# A nanobody against a YwpF-like protein

Target, the YwpF-like protein of Priestia koreensis (possibly one domain of it): MKTFKLVALTVVVGEENENRHPIELLDGLIINQEDGENHWTIEALVESKYVELFQELDQEKQPFTIQATITKSSNDPATFKVSVAKITVFEHTVSILLDGILLARKLSIAETILEDLISRGLEGEQLLEHFKERIHYKTIPHSK

Starting nanobody (VHH): EVQLVESGGGLVQAGGSLRLSCVASGIIIEKVIMAWYRQPPGNERDWVATIFSRTPLYADSVKGRFTVSRDNAKNTLYLQMNSLEPEDTATYYCWDFRRNIWGQGTLVTVSS

Modelled complex:
């Protein structure tokens, strides 16, 4: 098992992750089980007002998609397919335990940036310089 | 069939107020998680607020200025927007969280 700091958590809906719902974390951990089955566990501590959202996500035990930023805020978010494993209610906070798998990172981040820059007429050294800048900001462009 | 119809958008001066409405049919709005999103011109769709049965959730950019509520008898979701700023200019959508169903949107333009 390897344990990492969960810095940010977003629930996503839609085929291209277009409908992001950020979750305000009080604390968080993410655990790679290292079991050869690509199993990960996400623990999120949130305010009690989040209870109903995660109870809804737990309905019918259907998995859903999240994006998690791991270790530091400058890292690209990783995408997981998860389900709610446990909801533990305390006095003012709720612990949400999610179990799931890491999805392959879309290479399309780089491709999307290149297509955008090329469509703007950038070539050669200018293209390379702007591409490096865009990659360092780690943004995911949305086209629809 | 589920339909969401937003209304109440328009042109408003900075510092002003506006109330958006979302009339739902085909669902009982009291029993579902509903949200408001907005899409500024040329930008991505941003989350604004979420409501189920109790305490709403708000994006940091609108906390203290916007209030989401609903009228269960009219099956209608509201977004009260106060202290409007030019940065609030966007098309506003209501959204059924579970079904991933959007309304057509209503345009809000905040002039300086």
């Amino acid at each position: 098992m390897k344990t990492f700091k969960l810095v940010a958590l977003t629930v996503v809906v839609g085929e291209e992750n277009e409908n992001r719902h950020p979750i305000e974390l009080l604390d968080g951990l993410i655990i790679n089980q290292e079991d050869g089955e690509n199993h990960w566990t996400i623990e999120a501590l949130v305010e009690s007002k989040y209870v109903e959202l995660f109870q809804e996500l737990d309905q019918e035990k259907q998995p859903f998609t999240i994006q998690a930023t791991i270790t530091k805020s400058s890292n690209d978010p990783a995408t997981f397919k998860v389900s709610v494993a446990k909801i533990t209610v305390f006095e003012h906070t709720v612990s949400i335990l999610l179990d799931g798998i890491l999805l392959a990172r879309k290479l399309s981040i780089a491709e999307t940036i290149l297509e955008d820059l090329i469509s703007r007429g950038l070539e050669g050294e200018q293209l390379l310089e702007h591409f490096k800048e865009r990659i360092h900001y780690k943004t995911i462009p949305h086209s629809k | 069939e589920v339909q969401l119809v937003e209304s109440g958008g328009g042109l408003v001066q900075a510092g002003g107020s506006l109330r958006l409405s979302c009339v739902a049919s085909g669902i009982i709005i009291e029993k579902v998680i509903m949200a408001w999103y907005r899409q500024p011109p040329g930008n991505e769709r941003d989350w604004v607020a979420t409501i189920f049965s109790r305490t709403p959730l708000y994006a940091d950019s609108v906390k203290g200025r916007f209030t989401v509520s609903r009228d269960n008898a009219k099956n209608t979701l509201y977004l009260q927007m106060n202290s409007l700023e030019p940065e609030d200019t966007a098309t506003y959508y209501c959204w059924d969280f579970r079904r991933n169903i959007w309304g057509q949107g209503t345009l809000v333009t905040v002039s300086s």

On the target, the site combines a helical face (Lys49, Tyr50, Glu52, Leu53, Glu56, Leu57), strand residues (Val11, Val13, Asn19 to Pro22) and nearby loops. Residues are numbered sequentially along each chain, not by an antibody scheme.

All structures and binding outcomes here are computer predictions, not measurements. Each variant is built from and compared with the template, the best design so far.

## The binder's loops at the helical face

Problem. What does tyrosine in place of Phe52, in the binder's CDR2, do?

Solution. Computed binding goes down. Both rings lie against the target's Glu52, and the added hydroxyl finds no hydrogen bond. The contacts do not explain the drop.

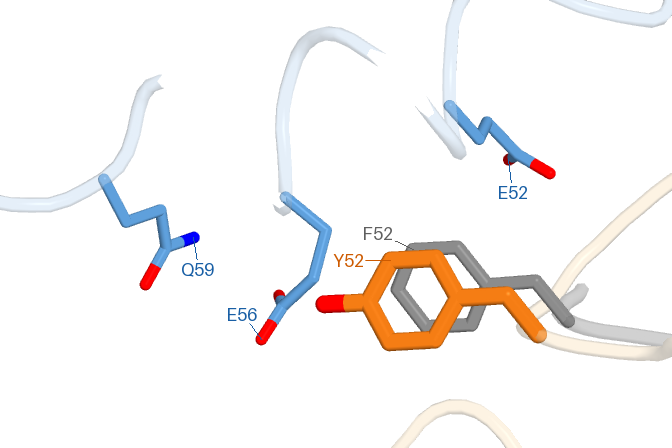
Tyrosine in place of Phe52 near the target's Glu52, Glu56 and Gln59, with the old side chain gray, the new one orange and target residues blue. Each close-up shows one of several predicted models, with close polar atoms joined by dashes; the discussion ignores those that don't recur across predictions.

Problem. How does leucine in place of Arg98, in CDR3, fare?

Solution. It is predicted to be very harmful, and no reliable pose emerges. Arginine forms a salt bridge with the target's Glu56 and a hydrogen bond with its Gln59. Leucine can make neither, which probably costs the binder an anchor.

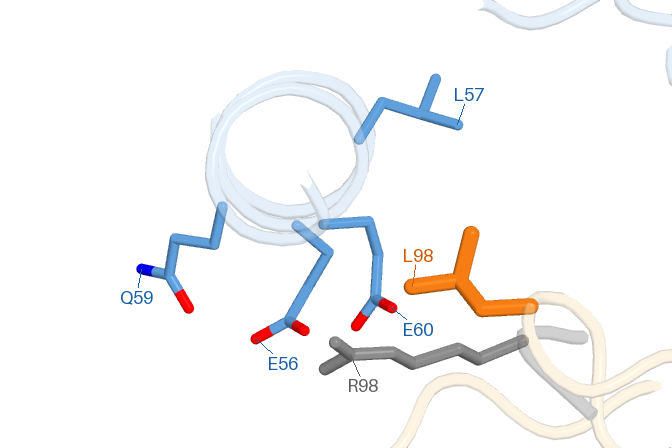
Leucine in place of Arg98, with the target's Glu56, Leu57, Gln59 and Glu60.

Problem. What follows from threonine in place of Ile33 (CDR1), tyrosine in place of Phe52 and glutamate in place of Leu57 (both CDR2)?

Solution. Computed binding falls steeply, leaving the pose uncertain. In the template, Ile33 touches the target's Leu53 and Glu56, while the binder's Leu57 covers the target's Lys49 and Tyr50. Polar replacements may spoil this packing, but only the tyrosine has been tested alone.

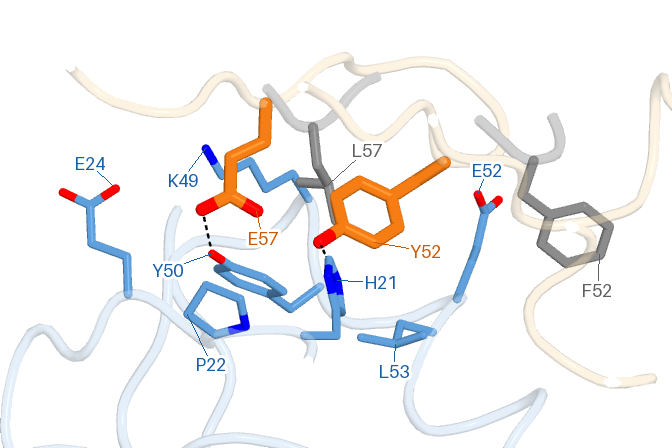
Glutamate in place of Leu57 and tyrosine in place of Phe52, with target residues including Lys49, Tyr50 and Glu52.

Problem. What about serine in place of Phe52?

Solution. Computed binding goes up, and this variant becomes the template. Serine still touches the target's Glu52 and adds a hydrogen bond to it. Either that bond or the removal of the ring could account for the gain.

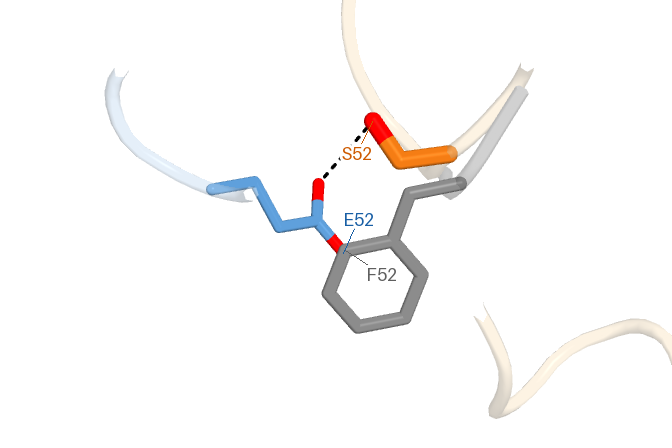
Serine in place of Phe52, beside the target's Glu52.

Problem. What happens with glutamate in place of Ile33, arginine in place of Ser53 (CDR2) and lysine in place of Arg98?

Solution. The combination is predicted to be very harmful, with no dependable placement of the binder. The template's Ser53 hydrogen-bonds to the target's Glu52, and Arg98 holds the target's Glu56 and Gln59. Both side chains are replaced, and an acid enters where Ile33 meets the target's Leu53 and acidic Glu56. Any of these could matter.

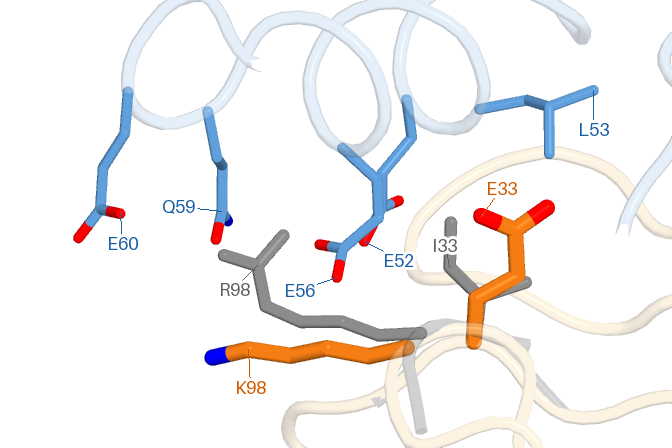
Glutamate in place of Ile33 and lysine in place of Arg98, laid onto the template's pose near the target's Leu53, Glu56 and Gln59.

## Around the target's Glu52 and Glu56

Problem. How does leucine in place of Ser52, in CDR2, compare?

Solution. The change is predicted to be helpful and is carried forward. Leucine gives up the hydrogen bond to the target's Glu52 but keeps the packing, so that bond appears dispensable. Since serine and leucine both outdo phenylalanine, and tyrosine trails it, this spot may simply disfavor aromatic rings.

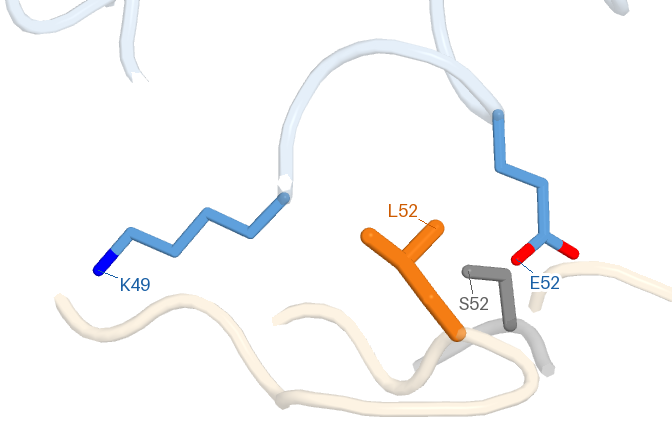
Leucine in place of Ser52, with the target's Lys49 and Glu52.

Problem. What is the effect of histidine in place of Arg98?

Solution. Computed binding goes down sharply. Arginine lies along the target's Glu56 and pairs with its charge, whereas histidine, shorter and mostly neutral, only grazes it. The binder's Phe97 also loses touch with that glutamate. Arginine's reach and charge both seem useful.

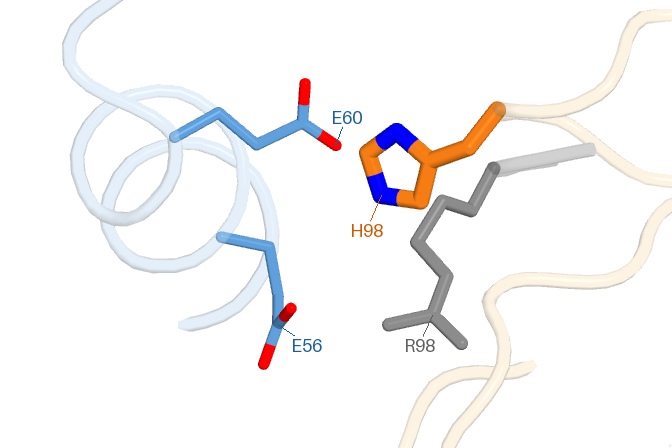
Histidine in place of Arg98, with the target's Glu56 and Glu60.

Problem. What does tyrosine in place of Ser53 bring?

Solution. A large drop in computed binding follows. The backbone hydrogen bond to the target's Glu52 survives, but serine's side-chain bond gives way to packing, and the binder's Trp47 loses its bond to the target's His21. A new salt bridge from the binder's Arg54 to the target's Glu52 does not compensate. A compact polar side chain probably fits better.

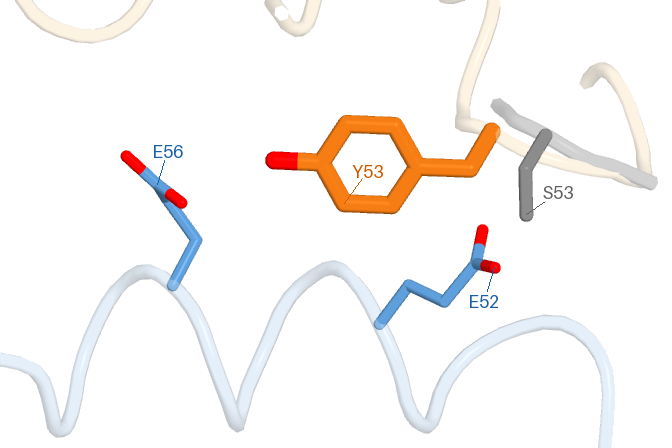
Tyrosine in place of Ser53, with the target's Glu52 and Glu56.

## Across the helical face and the strands

Problem. What comes of alanine in place of Leu52, asparagine in place of Ser53 and, in CDR3, tyrosine in place of Trp95?

Solution. Together they are predicted to be helpful, and all three enter the template. Alanine touches the target's Glu56 as well as its Glu52, while asparagine both hydrogen-bonds to and rests against that Glu52. Tyrosine gives up tryptophan's contact with the target's Val13 but gains a hydrogen bond to its Asn19. Elsewhere, the binder's Phe97 leaves the target's Leu53 and Glu56, and Ile33 reaches the target's Leu57. No single change can be credited.

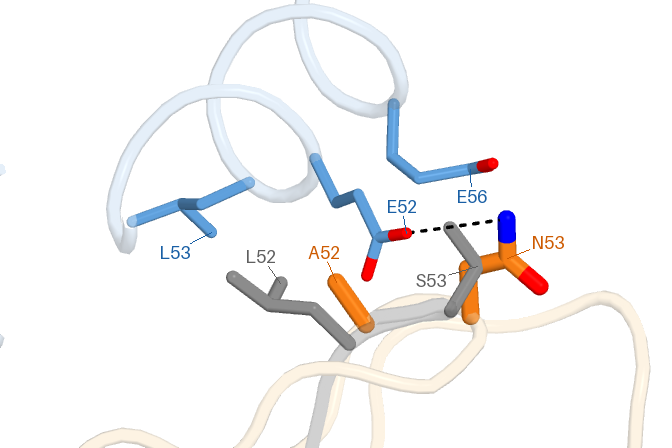
Alanine in place of Leu52 and asparagine in place of Ser53, with the old binder laid onto the new pose near the target's Glu52, Leu53 and Glu56.

Problem. How does proline in place of Ile33, in CDR1, fare?

Solution. Computed binding goes down, and the pose shifts. Isoleucine spans the target's Leu53, Glu56 and Leu57, but proline meets only the glutamate. The binder's Tyr95 also loses the target's Asn19. Hydrophobic contact with the two leucines likely helps seat the binder.

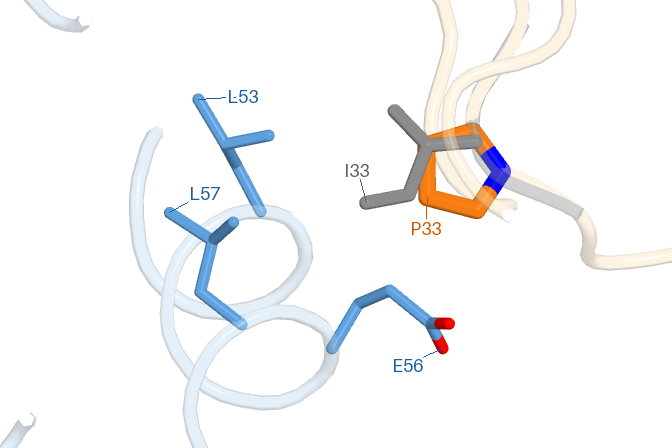
Proline in place of Ile33, with the target's Leu53, Glu56 and Leu57.

Problem. What results from phenylalanine in place of Ala52, tryptophan in place of Tyr95 and lysine in place of Arg98?

Solution. Computed binding plunges, and the model cannot settle on a pose. Two changes restore starting residues, returning a ring to position 52 and removing the hydroxyl at 95. The template's Arg98 now hydrogen-bonds to the target's Gln62 and to the backbone of its Glu56 and Leu57. Lysine keeps the charge but may be unable to span those partners, though its share of the loss is unknown.

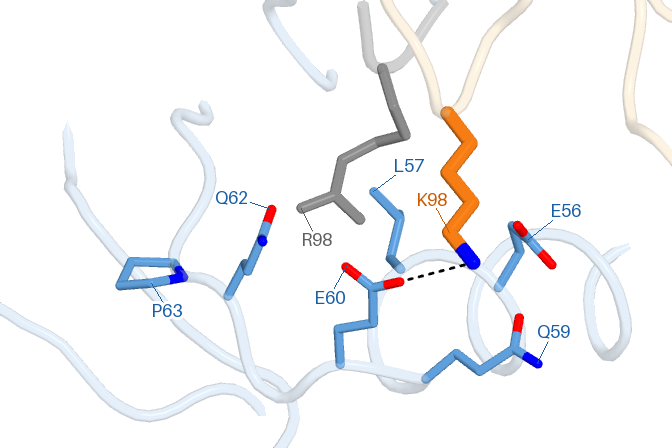
Lysine in place of Arg98, with target residues including Glu56, Leu57 and Gln62.

## The CDR2 rim and its neighbors

Problem. What does lysine in place of Arg54, in CDR2, do?

Solution. It is predicted to be harmless, with no gain, so the template keeps arginine. Both residues bond to the target's Glu52 through their backbone, which needs no particular side chain.

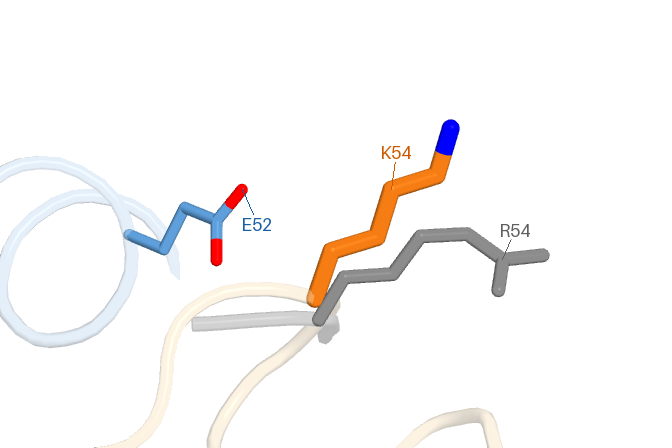
Lysine in place of Arg54, beside the target's Glu52.

Problem. What about valine in place of Ile33, with leucine in place of Tyr95 and arginine in place of Phe97 in CDR3?

Solution. This set is predicted to be very harmful and yields no trustworthy pose. The template's Phe97 rests on the target's Val11, Val13 and His21, a largely nonpolar patch that probably suits a charge poorly. Leucine cannot repeat tyrosine's hydrogen bond to the target's Asn19, and valine has less reach toward the helical leucines. These effects cannot be separated.

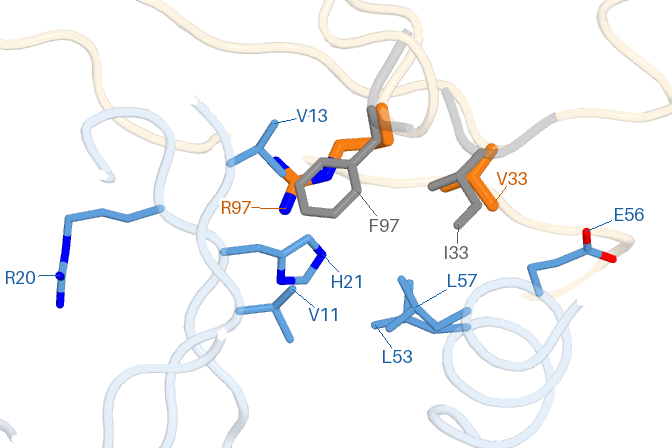
Arginine in place of Phe97 and valine in place of Ile33, laid onto the template's pose near the target's Val11, Val13, His21, Leu53 and Leu57.

Problem. What happens with arginine in place of Asn53, asparagine in place of Thr55 (CDR2) and tyrosine in place of Arg98?

Solution. Computed binding goes far down. Arg53 gains a salt bridge with the target's Glu56, but positions 53 and 55 both lose side-chain hydrogen bonds to its Glu52, and 55 no longer touches its Lys49. Tyr98 lies on the target's Leu57 and Glu60 without any of arginine's hydrogen bonds. The lost bonds plausibly outweigh the new bridge.

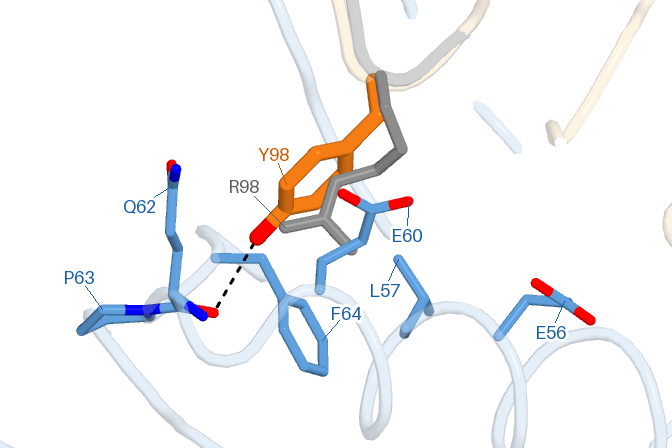
Tyrosine in place of Arg98, with target residues including Glu56, Leu57, Glu60 and Gln62.

Problem. What is the effect of glutamate in place of Arg54?

Solution. Computed binding holds about level, and the template stands. The backbone hydrogen bond to the target's Glu52 persists despite the reversed charge, suggesting that this side chain contributes little.

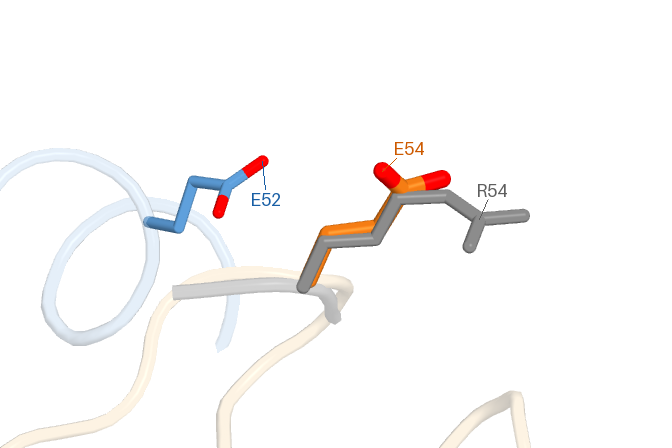
Glutamate in place of Arg54, beside the target's Glu52.

## The whole interface

The best design carries alanine in place of Phe52, asparagine in place of Ser53 and tyrosine in place of Trp95. Its computed binding is far above the start's, and its interface is modelled with confidence.

Final nanobody: EVQLVESGGGLVQAGGSLRLSCVASGIIIEKVIMAWYRQPPGNERDWVATIANRTPLYADSVKGRFTVSRDNAKNTLYLQMNSLEPEDTATYYCYDFRRNIWGQGTLVTVSS

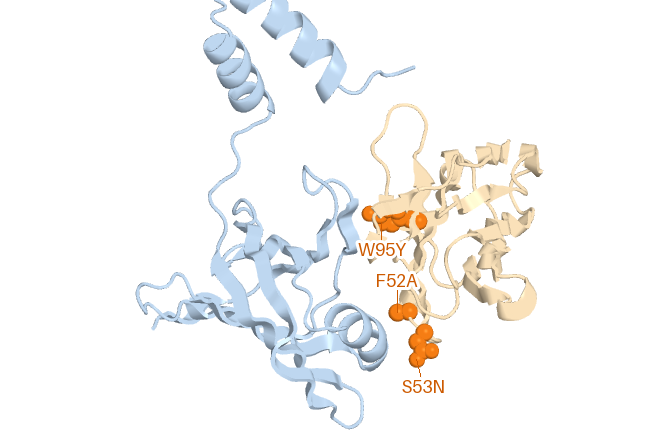
The final complex, with the target pale blue, the binder pale orange and side chains that differ from the start as orange spheres.

The predictions favor arginine at binder position 98, bonding to the target around Glu56, Leu57 and Gln62; every variant that replaces it fares far worse. They favor isoleucine at 33 against the target's Leu53 and Leu57. Facing the target's Glu52, they prefer a nonaromatic residue at 52 and a compact hydrogen-bonding one at 53, while 54 tolerates either charge.

With less direct support, they favor Tyr95 at the target's Asn19, Phe97 on its strand valines, and the binder's Thr55 and Leu57 near the target's Lys49. The binder's Tyr37, Trp47, Thr50, Asn100 and Trp102 also meet the strands but remain untested.

The predictions argue against aromatic rings at 52, tyrosine at 53, proline at 33 and any loss of Arg98. More tentatively, they discourage charges at the hydrophobic positions 33, 57 and 97.